Target, a ligand-binding SRPBCC domain-containing protein from the Terrabacteria group: MPVIQHSQFIHAPIDKCFDLARNVDVHTKTTAKTKEKAVGGVTQGLLEEGDTVTWEATHFAVRQQLTAKVIYMKKPREFVDIMIKGAFHSFTHHHQFSEEQDGTLMTDTFEYKSPFGMIGLIADKLFLEKYMREFIISRAEELKKVAETEK

Starting design, a 70-residue minibinder: DPIVEALLYRLLALLEQFLNSSDPAEKRRLSAAISETRDAILAEAEGDEDYERIYIFANSVVGFVPMQNQ

The site on the target was largely hydrophobic. It comprised a helical stretch bearing I119, I122, A123 and L126, loops bearing F60, G86, A87, F88, F116 and F127, and strand residues including V62 and Q64. The binder laid its first helix along the helical stretch, while its third helix reached across to the loops and strand. All structures and effects on binding described here were computed, and none has been tested by experiment.

Each variant carried one substitution in the binder and was compared with the incumbent, the best design up to that point.

## Variant 1: R53I

R53, in the binder's third helix, formed hydrogen bonds to the backbone of target G86 and F88. Compared with the starting design, R53I produced much looser predicted binding. The isoleucine packed against target P115 and F116 instead. Arginine is long and can donate hydrogen bonds to backbone carbonyls, whereas isoleucine is short and nonpolar, so the new packing probably could not replace the lost polar anchor. R53 was retained.

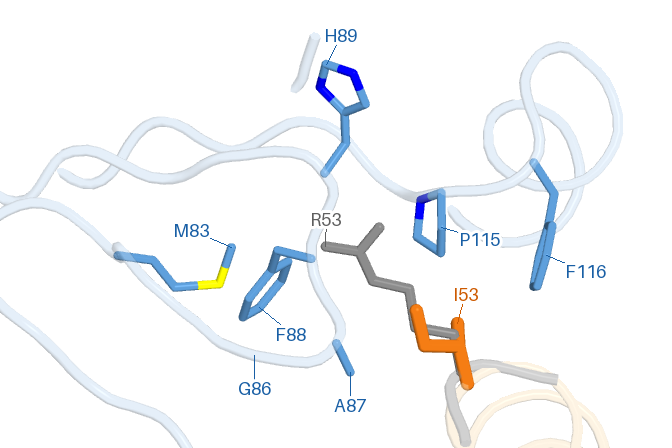
R53I near target G86, F88, P115 and F116, with the old side chain in gray, the new one in orange and target residues in blue. Throughout, dashed lines are the polar contacts of just the one model drawn; the text counts only contacts that most of the models share.

## Variant 2: D1G

D1, at the binder's amino terminus, made no steady contact with the target. The predicted effect of D1G was stronger binding, and this variant became the incumbent. The glycine made no steady contact either, so the interface offered no direct explanation. Removing a negative charge or freeing the end of the chain may have contributed. All later variants carried D1G.

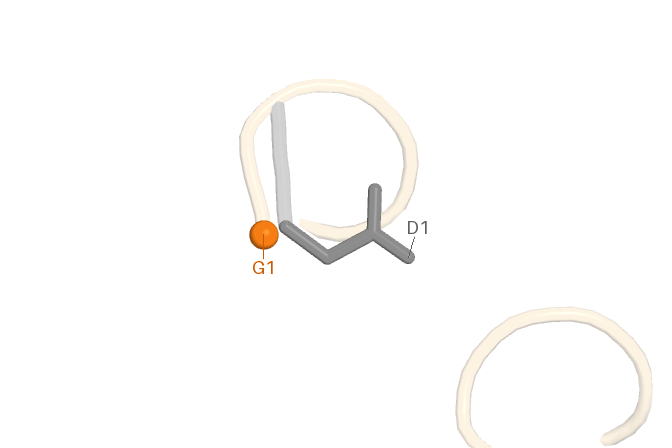
D1G, with no target residue close enough to be drawn.

## Variant 3: L15Y

L15, in the binder's first helix, packed against target L126 and F127. The L15Y variant was expected to bind much more weakly than the incumbent. The tyrosine touched the same residues, and binder F64 gained a contact with target Y131, but binder L12 lost target A123 and binder L19 lost target L126. The larger ring probably disturbed the seating of the helix at the expense of its neighbors. L15 was kept.

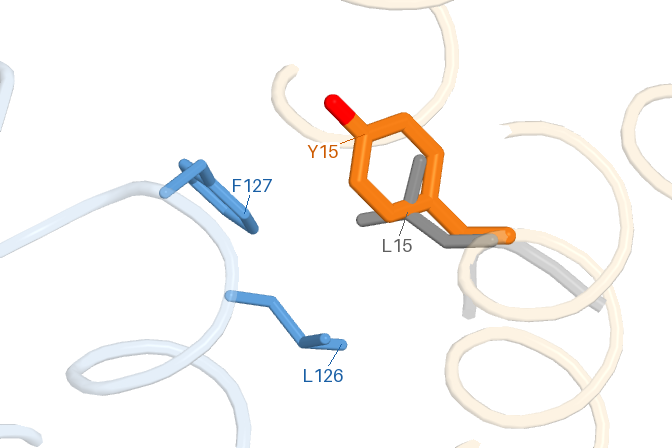
L15Y beside target L126 and F127.

## Variant 4: G63S

G63, in the binder's third helix, only grazed target F60. Against the incumbent, G63S gave looser predicted binding. The serine packed against F60 and formed a hydrogen bond to its backbone. Nearby contacts also shifted: binder Y55 and N59 met target V62, binder I56 lost it, and binder S60 reached target F127.

Even a small side chain here may have nudged the helix into a less favorable register. An added hydrogen bond need not be a net gain, since both partners must give up water to form it. G63 stayed.

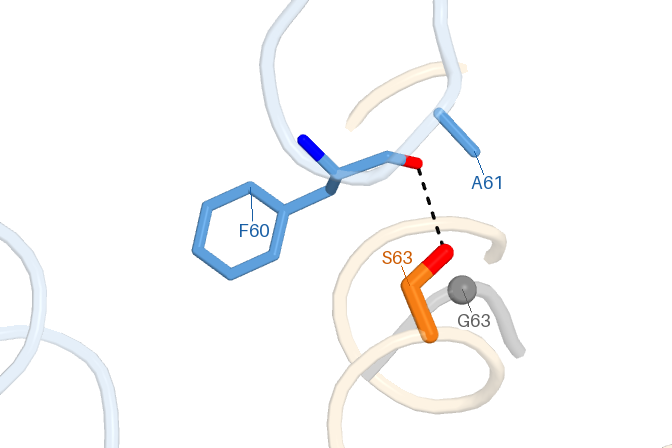
G63S beside target F60 and A61.

## Variant 5: L19Y

L19, in the binder's first helix, packed against target L126. The computed effect of L19Y was much weaker binding. The tyrosine held no steady contact with the target. Its broad, rigid ring presumably could not settle where leucine had fitted against L126, and the substitution was discarded.

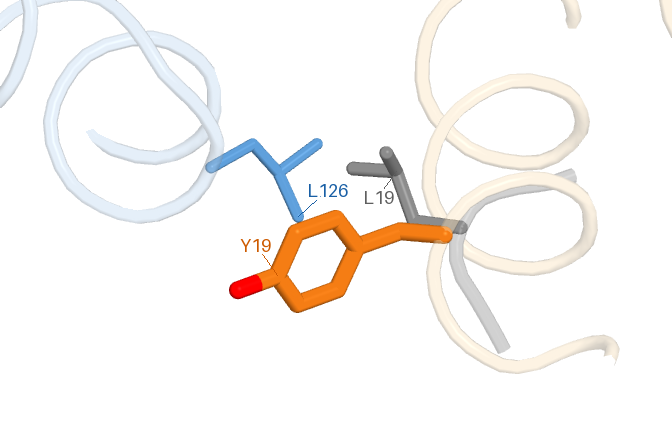
L19Y near target L126.

## Variant 6: D50S

D50, in a binder loop just before the third helix, made only a glancing contact with target F116. The D50S variant was predicted to bind far more weakly than the incumbent. No reliable bound arrangement emerged, so its contacts could not be assessed.

The aspartate's marginal contact did not explain so large a change. Aspartates near the start of a helix often stabilize its first turn, and D50 may have supported the segment carrying R53 in this way. It was left in place.

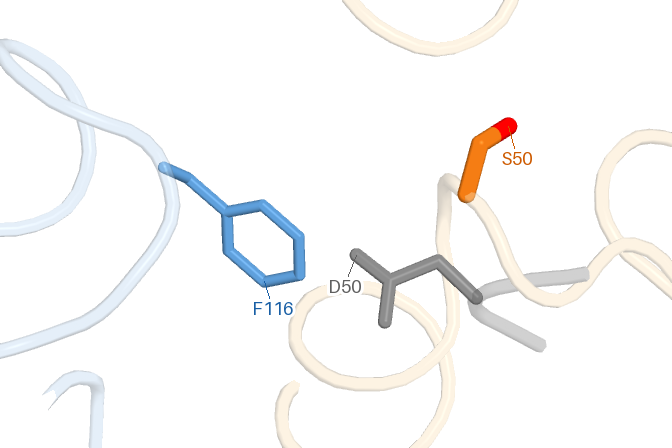
D50S near target F116, with the variant laid onto the earlier design's pose.

## Variant 7: E16S

E16, in the binder's first helix, packed against target L126. Compared with the incumbent, E16S produced roughly equivalent predicted binding. The serine still touched L126, which suggested that this contact required neither the length nor the charge of glutamate. The incumbent was unchanged.

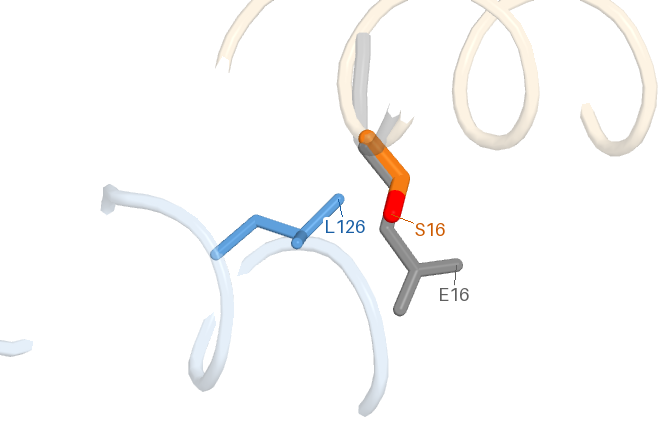
E16S beside target L126.

## Variant 8: E16Q

E16Q replaced the same binder glutamate, resting on target L126, with an uncharged side chain of similar size. It was predicted to make binding neither stronger nor weaker. The glutamine kept the contact with L126, although binder L19 lost its own. Together with the serine result, this implied that position 16 tolerated different polar residues and gained little from its charge. E16 remained.

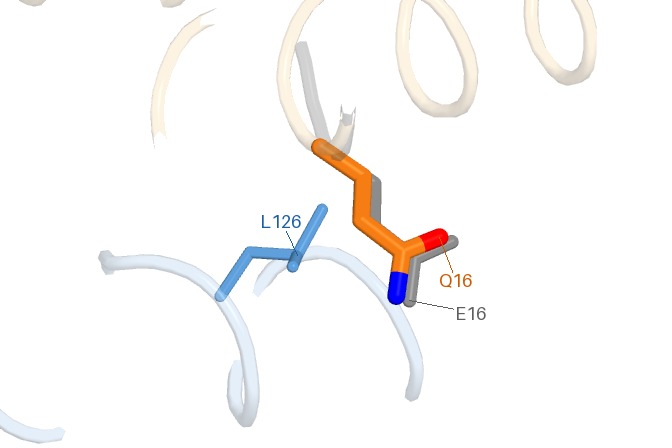
E16Q beside target L126.

## Variant 9: F57L

F57, in the binder's third helix, packed against target F116, I119 and A123. The F57L variant was expected to bind on par with the incumbent. The leucine reached only F116, but binder D50 and R53 now packed against that residue too, and binder Y9 gained target M118. These adjustments may have offset the loss of the ring, while leucine kept the position hydrophobic. With no clear advantage, it was not carried forward.

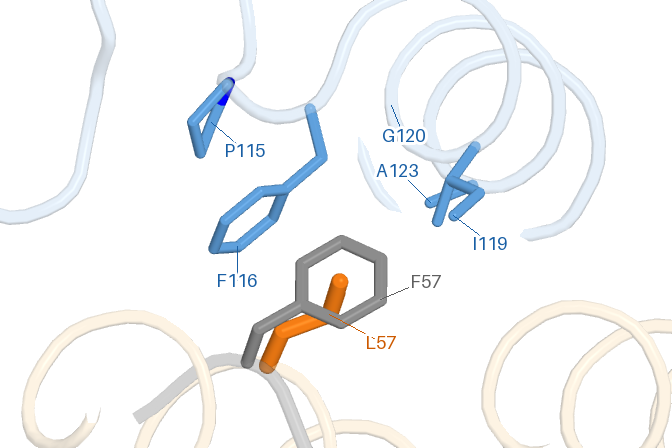
F57L among target F116, I119 and A123.

## Variant 10: L19F

L19F returned to the binder leucine that lay against target L126, this time supplying an aromatic ring without a hydroxyl. Relative to the incumbent, it gave much looser predicted binding. The phenylalanine still packed against L126, so the contacts alone did not account for the drop. Because tyrosine had also fared poorly, the bulk and rigidity of the ring were a more plausible cause than the hydroxyl. L19 was again retained.

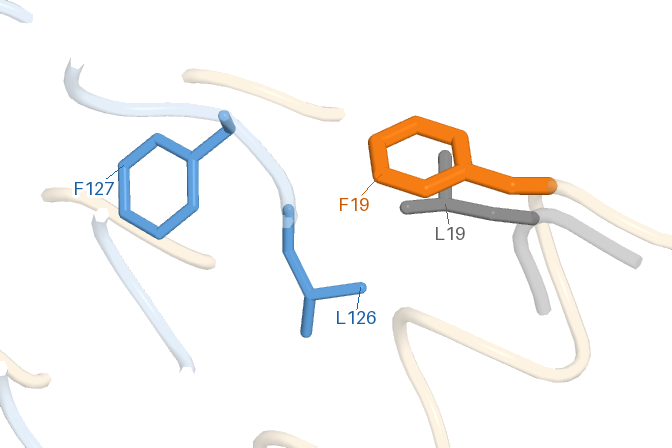
L19F near target L126 and F127.

## Variant 11: L8V

L8, in the binder's first helix, packed against target I119. The predicted effect of L8V was far weaker binding, and the variant could not be placed on the target with confidence. Valine is shorter than leucine, and its branching next to the backbone suits helices less well. Either reduced reach toward I119 or a less stable helix could have been responsible. The incumbent kept L8.

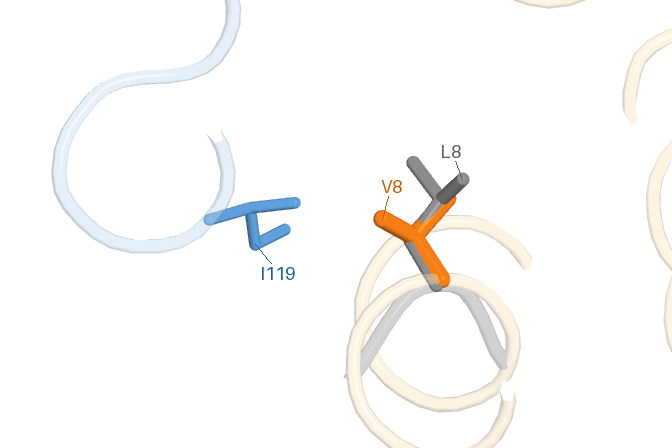
L8V near target I119, with the variant superimposed on the earlier design's pose.

## Variant 12: L12D

L12, in the binder's first helix, nestled among target I119, I122, A123 and L126. The L12D variant was predicted to bind much more weakly than the incumbent, and modeling yielded no trustworthy complex. Aspartate would have removed nonpolar surface and put a charge against a hydrophobic patch with no evident partner for it. The cost of stripping water from that charge was probably decisive. L12 was preserved.

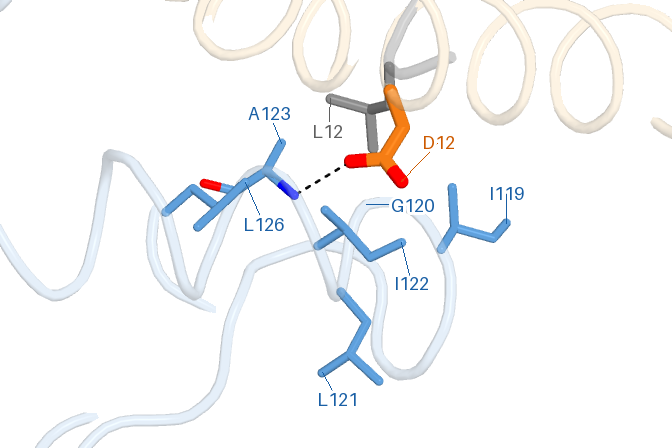
L12D facing target I119, I122, A123 and L126.

## Variant 13: Y9V

Y9, in the binder's first helix, packed against target I119 and I122. Compared with the incumbent, Y9V produced about the same predicted binding. The valine kept I119 and lost I122, while binder F57 gained a contact with target G120. A small hydrophobic side chain apparently sufficed here, although valine had not served at neighboring position 8. Y9 stayed in the incumbent.

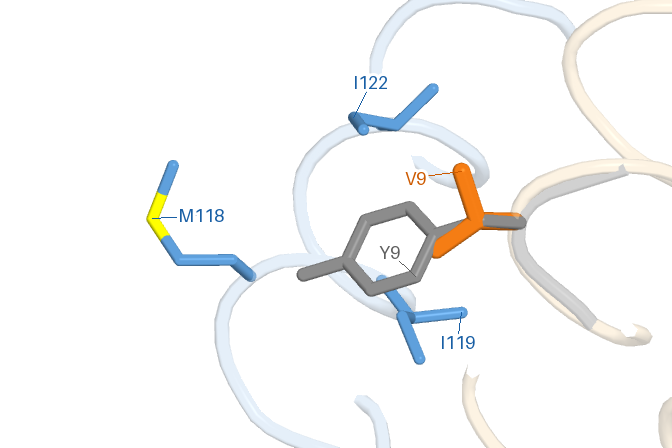
Y9V near target M118, I119 and I122.

## Variant 14: P66N

P66, late in the binder's third helix, had no steady contact with the target. The expected effect of P66N was stronger binding, and the variant became the new incumbent. The asparagine likewise made no steady contact, and binder M67 lost its contact with target Y131, so direct packing did not explain the gain. Proline lacks the backbone NH needed for helical hydrogen bonding, and replacing it may have relaxed this end of the helix. P66N was carried forward with D1G.

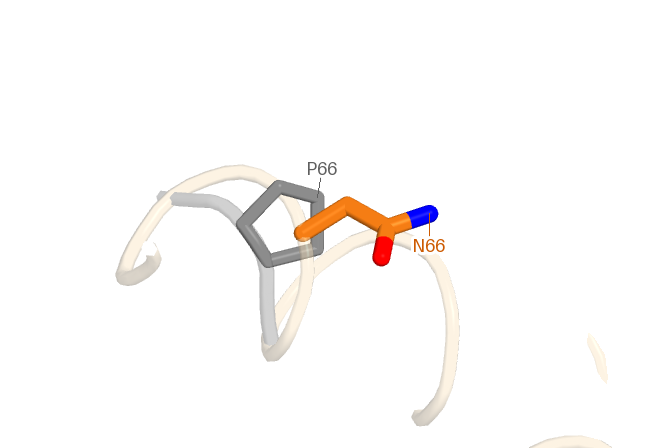
P66N, with no target residue near enough to be shown.

## Variant 15: L19K

L19K put a long, positively charged side chain in place of the binder leucine touching target L126. This variant was expected to bind on par with the incumbent. The lysine packed against L126 and formed a hydrogen bond to its backbone. Its slender, flexible hydrocarbon stem could presumably stand in for leucine where the aromatic rings could not, suggesting that shape mattered more than overall hydrophobicity. The incumbent kept L19.

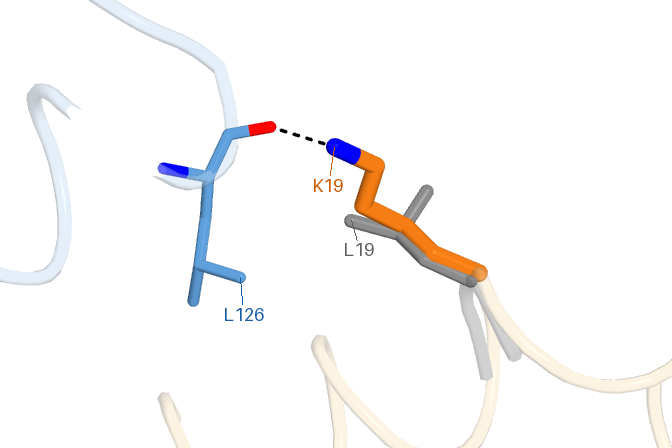
L19K beside target L126.

## Variant 16: M67Q

M67, toward the end of the binder's third helix, packed against target F60. Against the incumbent, M67Q gave essentially equivalent predicted binding. The glutamine merely brushed target F60 and A61, which suggested that the methionine's peripheral contact contributed little. The substitution was not adopted.

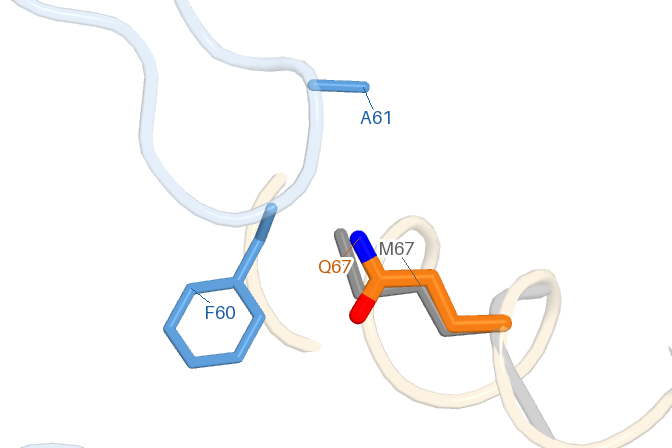
M67Q near target F60 and A61.

## The final design

The best design overall combined D1G and P66N: GPIVEALLYRLLALLEQFLNSSDPAEKRRLSAAISETRDAILAEAEGDEDYERIYIFANSVVGFVNMQNQ

Its predicted binding was far stronger than that of the starting design, and its interface was modeled with confidence. Neither substituted residue touched the target steadily, and the original interface was largely preserved.

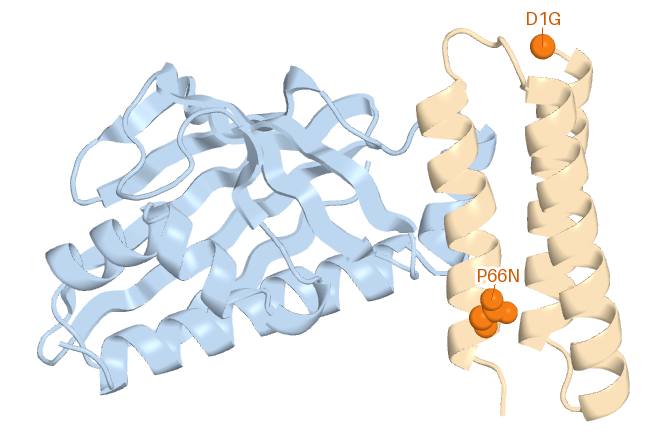
The final complex, with the target in pale blue, the binder in pale orange and the side chains that differ from the start as orange spheres.

## What the target wanted from a binder

The predictions favored a close-fitting hydrophobic face with a polar anchor. On the binder's first helix, they favored leucines at 8, 12 and 15 against target I119, I122, A123, L126 and F127. Position 19 accepted leucine or lysine against target L126, while position 9 tolerated valine and position 16 tolerated serine or glutamine.

On the third helix, they favored R53 bonding to the backbone of target G86 and F88, a hydrophobic residue at 57 against target F116, and glycine at 63 beside target F60. Binder I54, I56, S60, V61 and F64 completed this face but were never varied, and position 67 accepted glutamine. Outside the main contacts, the predictions favored G1, D50 and N66.

They argued against shortening L8 to valine, burying a charge at 12, placing aromatic rings at 15 or 19, replacing R53 with a short nonpolar residue, and introducing serine at 50 or 63.